Side-chain swaps in an antibody Fv against a bacterial stress protein

A lysine stands out at this site on a bacterial stress protein, sitting in a loop just past a helix and reaching toward the backbone of the antibody's light chain. The binder is an Fv whose loops lie along that helix. Every structure and every statement about binding here comes from computation rather than experiment.

Target sequence: MFRHIVLLAWTADATAEQKADAAAQLAKLPGAIPEIRHYEIGVDAGVNEGNHDLAVVADFDDVDGYLVYRDHPAHLAVITDYLKPILATRAAVQHQL

Starting design: VH: QVQLVESGGGVVRPGRSLRLSCAASGFTISDFTMNWVRQAPGKGLEWVAYIFNIEGKKYYRDSVKGRFTISRDDSKNTLYLQMNSLRTEDTAVYYCARSDSGYRGGKWGQFGMDVWGLGTTVTVSS VL: DIVMTQSPLSLSVTPGEPASISCRSSQSVNDFGFVNYLDWYLQKPGHSPQLLIYLNIFRASGVPDRFSGSGSGTEYTLKISRVEAEDVGVYYCMQSLDFPYTFGQGTKLEIK

The predicted pose of the binder on its target:
Amino acid sequence: MFRHIVLLAWTADATAEQKADAAAQLAKLPGAIPEIRHYEIGVDAGVNEGNHDLAVVADFDDVDGYLVYRDHPAHLAVITDYLKPILATRAAVQHQL
Amino acid sequence: QVQLVESGGGVVRPGRSLRLSCAASGFTISDFTMNWVRQAPGKGLEWVAYIFNIEGKKYYRDSVKGRFTISRDDSKNTLYLQMNSLRTEDTAVYYCARSDSGYRGGKWGQFGMDVWGLGTTVTVSS
Amino acid sequence: DIVMTQSPLSLSVTPGEPASISCRSSQSVNDFGFVNYLDWYLQKPGHSPQLLIYLNIFRASGVPDRFSGSGSGTEYTLKISRVEAEDVGVYYCMQSLDFPYTFGQGTKLEIK
């Protein structure tokens, strides 16, 4: 199994609606992309200052499954239309399970 | 079947106004990001303005900001460019173009400006 | 503004031979670590522009596979593996990472 983990931080001027739409659209990706074996989204709980705003964990059979997801039109549409306009920072790590 | 047709171009003196129209057919304009792109005689392409399909947010190149307004009328399926305080450097062919990243009719859209009109000519001279 | 610089500004190519057009951005147009917000357009003589390549590597519908995009960050290349007569026109790169969206100056392709 190959795990992809992303942390997203929104711009200061991102509205609550924009943030909710981004999370909702990301949540639809497993239904459109069968290569996703496990998928989890978490909004930051607000306990510590300086945290990112949203976590995404996605698992694939292997790197090739991740690459299909990465370049999938459904994924590209979400990141371009819903994330790019409000994204301040992104951090990612990928590892074998 | 998918088509964009610009109109409203003409010859005007500096300081005057024009309103360009772009009538869309074969698709619903409010579902797409819409652009105006211009090309001065003998010159390259220059992006002018953009209206985002999500929330209808508008963006402009700096040289037209405050003078030009992009808008759409969903009931007429038409994009507009209101051009005020026209200058000689605004002389160009003006194209409307759509961008699509959505999922429609069993197909994913192509990013980038995938449908263009034929253009309408604006000449600003004294 | 992100400045897009194309080279060469003019090409003369024998039919059947390859062609390569370079596009350099004044700052990276990469985002998300893997998306390059760089498109290629062709304007044939007397016509409106048409989309060839979007997000650097994806061919638009109906575009032959002899067209391909490559590069990352600040340097991008459009390649035509075998130039045909219908490829004549002006090629533009455009960045769509940041407003204002900006085009390169154009590269005129002619047949020898």

Numbering is sequential along each chain, with no antibody scheme applied. Binder residues are marked heavy-chain or light-chain, and unmarked ones, such as that lysine, K84, are the target's. Each step starts from the incumbent, the best design so far, and is compared with it.

Step 1 swaps F to L at light-chain position 58, in CDR-L2, where the ring rests against D71 and L76. With leucine in place, the target is predicted to be engaged far worse than by the incumbent. The variant cannot be placed reliably, so its contacts are unknown. A flat ring may cover this surface in a way a smaller, branched side chain cannot, and phenylalanine stays.

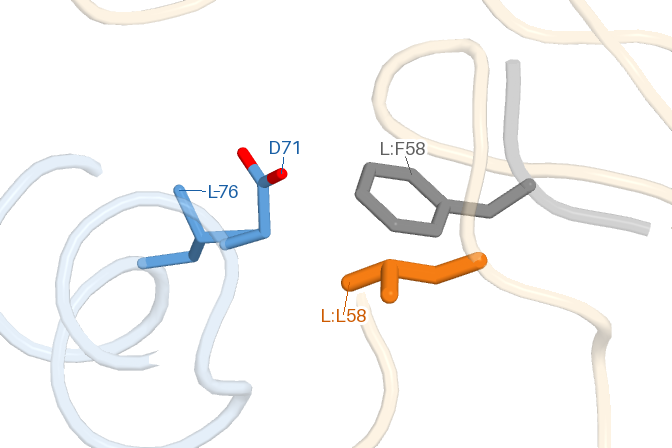
Light-chain F to L at position 58 beside D71 and L76, with the old side chain gray, the new one orange and target residues blue. These views use one predicted model apiece and draw its polar contacts as dashes; the text goes by what most predictions agree on, which may be fewer bonds.

Step 2 swaps Y to F at light-chain position 37, in CDR-L1. The tyrosine hydrogen-bonds to T80 and lies against T80 and K84. Following the swap, predicted binding is reduced, and the incumbent stands. The modelled pose is uncertain, but only the hydroxyl has been removed, which points to its bond with T80 as the likely loss.

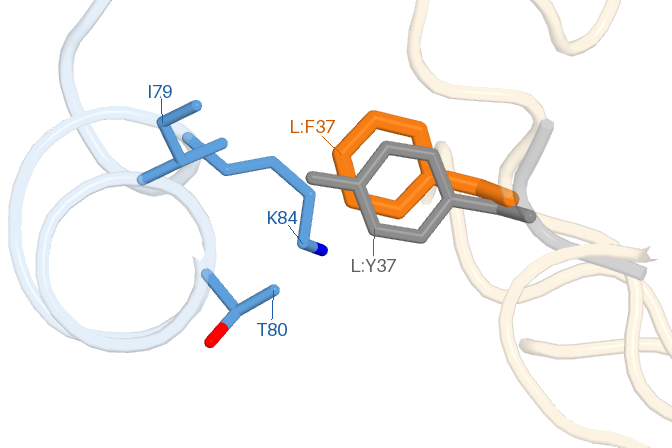
Light-chain Y to F at position 37, with I79, T80 and K84.

Step 3 pairs Y to F at light-chain position 37 with L to I at light-chain position 55, a CDR-L2 residue that only grazes L76. Compared with the incumbent, this binder shows a large loss of predicted affinity, and neither swap is kept. No dependable pose emerges. The drop exceeds that of step 2, suggesting that isoleucine, which branches closer to the backbone, adds a cost, at least in this pairing.

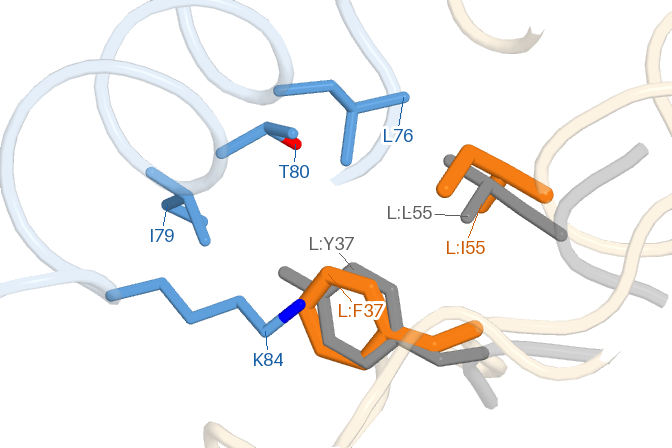
Light-chain Y to F at position 37 and L to I at position 55, with L76, I79, T80 and K84.

Step 4 swaps F to S at heavy-chain position 52, in CDR-H2, whose ring leans on D81. With serine in place, modelled engagement is far worse than the incumbent's, and the swap is dropped. The complex is too uncertain to show new contacts. Serine is probably too small to replace the ring's surface against D81, or any support the ring gives its own loop.

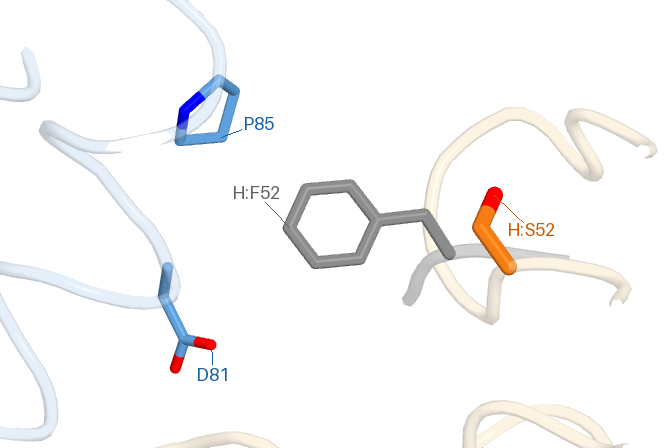
Heavy-chain F to S at position 52, with D81 and P85.

Step 5 swaps F to T at light-chain position 32. This CDR-L1 residue nestles among I79, L83, K84, L87 and R90, and makes a backbone hydrogen bond with R90. Following the swap, computed binding is sharply reduced, so phenylalanine remains. The variant finds no convincing placement. A short, polar threonine presumably leaves much of this largely hydrophobic patch uncovered.

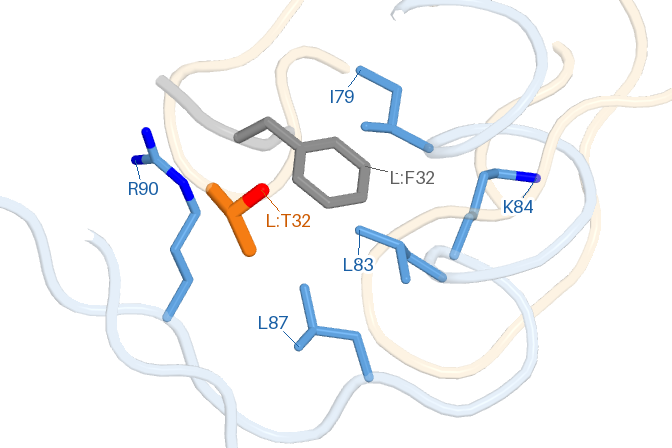
Light-chain F to T at position 32, laid onto the earlier design's pose, with I79, L83, K84, L87 and R90.

Step 6 swaps F to L at heavy-chain position 111, in CDR-H3, which lies across L76, A77 and T80 on the helix. Relative to the incumbent, the leucine variant shows a large loss of expected affinity and is set aside. There is no trustworthy pose to inspect. Since leucine is also hydrophobic, the ring's size and shape seem to matter.

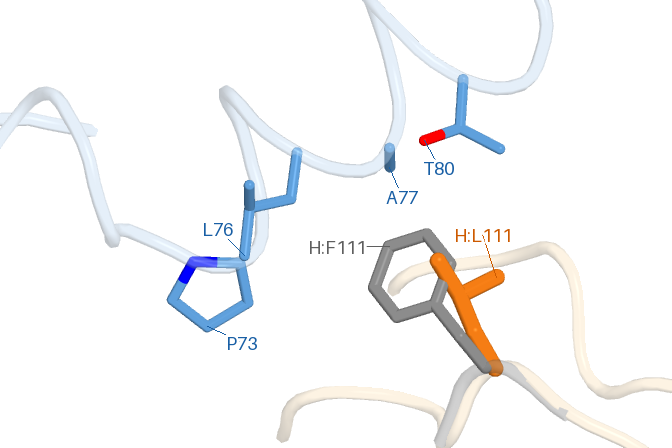
Heavy-chain F to L at position 111, with P73, L76, A77 and T80.

Step 7 swaps D to L at light-chain position 31, in CDR-L1, where the aspartate just brushes K84. With leucine in place, the target is predicted to be engaged far better, and this design becomes the incumbent. Leucine settles against K84, while light-chain F32 gives up its contact with K84 and its backbone hydrogen bond with R90. An acid looks like a natural partner for lysine, but this one forms no steady salt bridge. Lysine also has a long hydrocarbon stem, and covering it is probably worth more than a poorly placed charge.

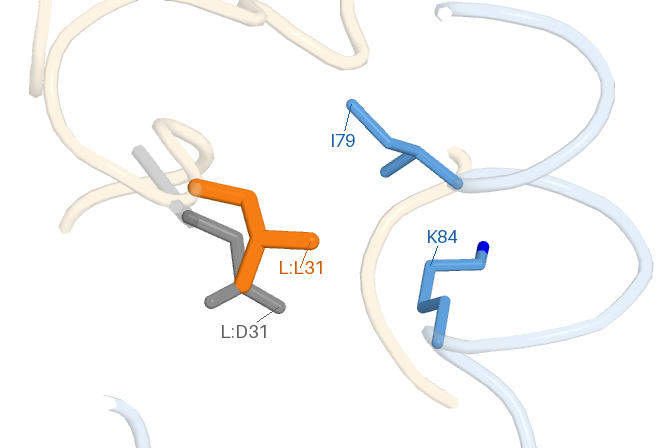
Light-chain D to L at position 31, with I79 and K84.

Step 8 swaps N to Y at heavy-chain position 53, a CDR-H2 residue with no lasting contact with the target. Following the swap, predicted binding is enhanced, and the tyrosine is carried forward. It both hydrogen-bonds to D81 and rests against it, joining heavy-chain F52, I54 and S101 around that aspartate. The longer side chain likely spans a gap that asparagine cannot.

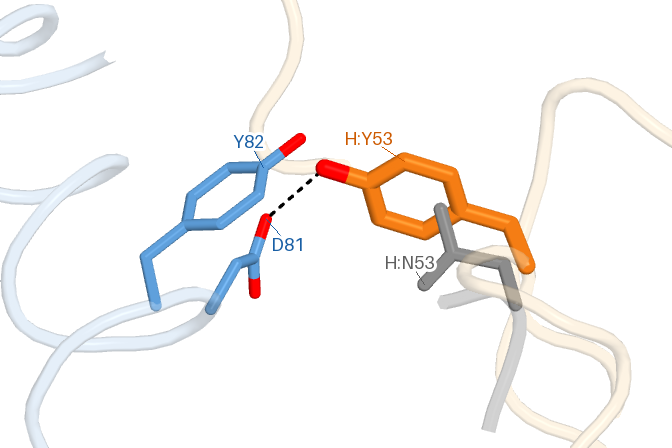
Heavy-chain N to Y at position 53, with D81 and Y82.

Step 9 swaps L to W at light-chain position 31, where leucine now covers K84. Against the incumbent, the tryptophan variant shows a loss of computed affinity, so leucine stays. The indole touches I79, L83, K84 and L87, and its neighbours rearrange. Light-chain F32 leaves I79 and meets T89, light-chain F34 trades H75 for R90, and light-chain V35 picks up I79. Tryptophan appears to intrude on the patch that light-chain F32 already fills, so this position seems to suit a hydrophobic side chain of moderate size.

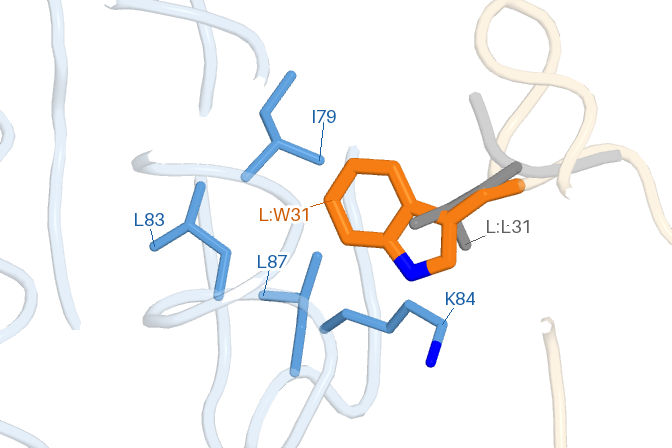
Light-chain L to W at position 31, with I79, L83, K84 and L87.

Step 10 combines F to Y at heavy-chain position 111 with L to T at light-chain position 55. The phenylalanine covers L76, A77 and T80, and the leucine skims L76. With both swaps in place, modelled engagement is worse than the incumbent's, and both are dropped. Tyrosine keeps the ring's contacts and adds D81, while threonine has no stable hold on the target. Either added polarity against the helix or the lost touch on L76 could be responsible, and this step cannot separate them.

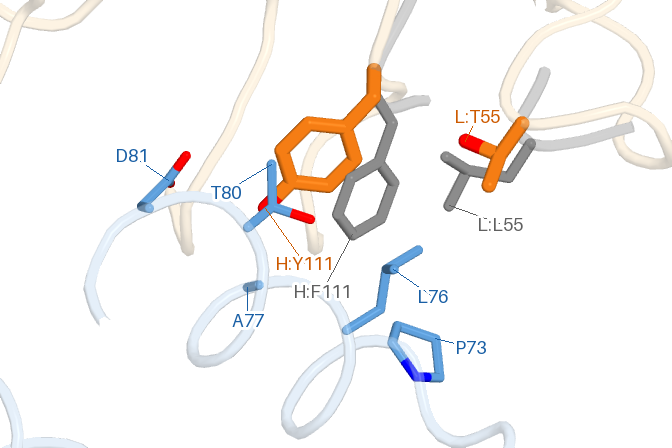
Heavy-chain F to Y at position 111 and light-chain L to T at position 55, with P73, L76, A77, T80 and D81.

Step 11 swaps Y to H at light-chain position 37, replacing the ring that bonds to T80 and flanks K84. Following the swap, expected binding is greatly reduced, and tyrosine is retained. Histidine still touches T80 but loses the hydrogen bond and the contact with K84, while light-chain V35 gains L76. Read with step 2, this suggests the position needs both tyrosine's reach and its hydroxyl.

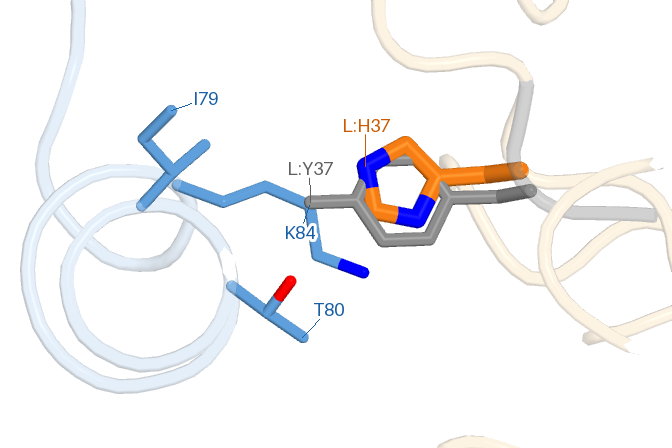
Light-chain Y to H at position 37, with I79, T80 and K84.

Step 12 combines E to D at heavy-chain position 55, in CDR-H2, with I to K at light-chain position 57, in CDR-L2. The glutamate sits near the like charges of E17 and D21, and the isoleucine makes no consistent contact. Compared with the incumbent, this binder shows a gain in predicted affinity and takes its place. The shorter aspartate only grazes Q18, and the lysine forms a salt bridge with D71, although it also lies near the positive R70. Eased repulsion and the new ion pair are both plausible causes, and neither swap can be credited alone.

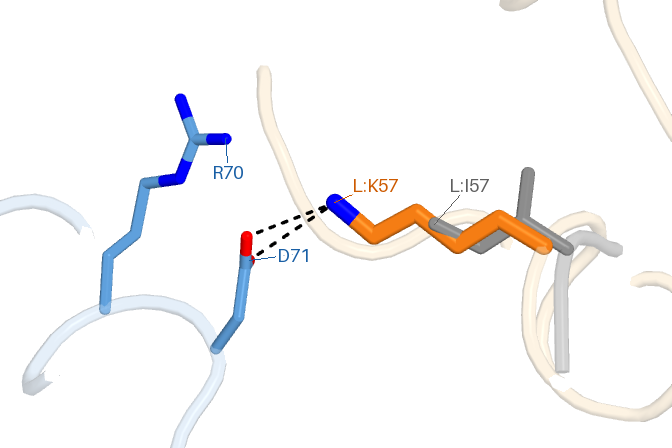
Light-chain I to K at position 57, with R70 and D71.

Step 13 swaps S to T at heavy-chain position 99, a CDR-H3 residue with no regular partner on the target. With threonine in place, the target is predicted to be engaged about as well as by the incumbent, which stays. Threonine finds no partner either, so the added methyl group probably has little bearing on the interface.

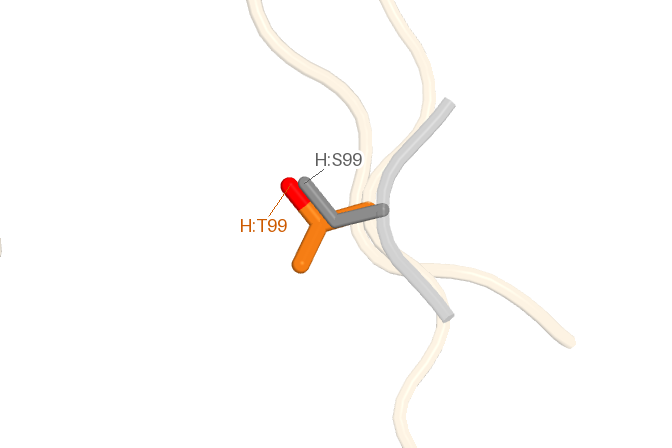
Heavy-chain S to T at position 99, with no target residue near enough to draw.

Step 14 swaps L to Q at light-chain position 97, in CDR-L3, whose backbone hydrogen-bonds to K84. Following the swap, computed binding is essentially unaltered, and the incumbent keeps its leucine. Glutamine preserves that bond, although the one between the light-chain S96 backbone and K84 disappears. A main-chain contact plausibly tolerates a new side chain, but the contacts do not explain why the neighbouring loss costs so little.

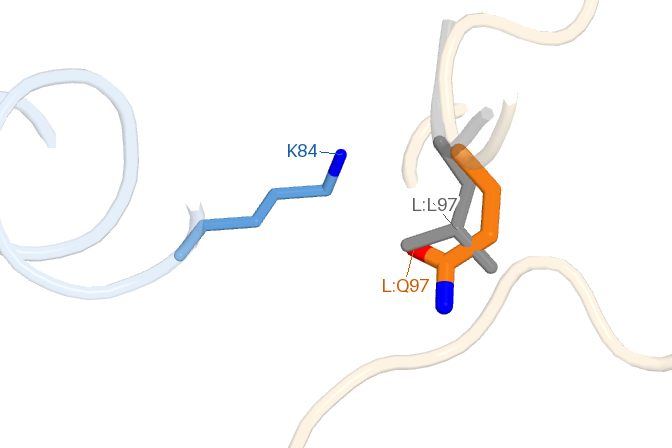
Light-chain L to Q at position 97, with K84.

Step 15 swaps F to Y at heavy-chain position 111 on its own, adding a hydroxyl to the ring over L76, A77 and T80. In comparison with the incumbent, the variant shows a loss of modelled affinity and is not kept. Tyrosine hydrogen-bonds to the backbone of A77 and still touches A77 and T80, but leaves L76. Heavy-chain W108 gains contact with A77 as heavy-chain S101 loses it. Accommodating the hydroxyl seems to cost more than its bond returns, so tyrosine may also account for some of the loss in step 10.

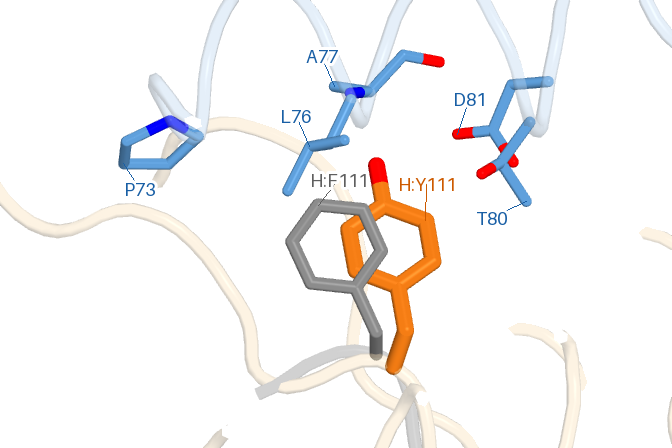
Heavy-chain F to Y at position 111, with P73, L76, A77, T80 and D81.

The best design overall is the incumbent from step 12. It carries light-chain D to L at position 31 and I to K at position 57, with heavy-chain N to Y at position 53 and E to D at position 55. It is predicted to bind far better than the start, and its interface is modelled with confidence.

Final design: VH: QVQLVESGGGVVRPGRSLRLSCAASGFTISDFTMNWVRQAPGKGLEWVAYIFYIDGKKYYRDSVKGRFTISRDDSKNTLYLQMNSLRTEDTAVYYCARSDSGYRGGKWGQFGMDVWGLGTTVTVSS VL: DIVMTQSPLSLSVTPGEPASISCRSSQSVNLFGFVNYLDWYLQKPGHSPQLLIYLNKFRASGVPDRFSGSGSGTEYTLKISRVEAEDVGVYYCMQSLDFPYTFGQGTKLEIK

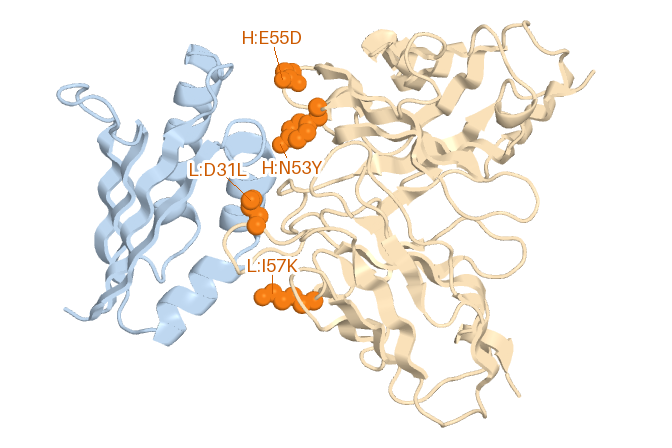
The whole final complex, with the target pale blue, the binder pale orange and the side chains that differ from the start as orange spheres.

For this target, the predictions favor aromatic rings along the helix and the loop beyond it. Phenylalanine is preferred at light-chain position 32 against I79, L87 and R90, at light-chain position 58 against L76, at heavy-chain position 111 across L76, A77 and T80, and at heavy-chain position 52 against D81. Tyrosine is favored where it can bond to a polar side chain, at light-chain position 37 for T80 and heavy-chain position 53 for D81. K84 is best served by a medium-sized hydrophobic residue at light-chain position 31, alongside backbone hydrogen bonds from CDR-L3. At the edges, a lysine at light-chain position 57 near D71 and a shorter acid at heavy-chain position 55 are favored as a pair.

The predictions argue against shrinking the interface rings, removing the hydroxyl at light-chain position 37, adding one at heavy-chain position 111, or crowding light-chain position 31 with tryptophan. They are indifferent to the swaps tried at heavy-chain position 99 and light-chain position 97. Extra contacts alone do not ensure better predicted binding, and the gains come from lightly engaged positions beside the aromatic anchors.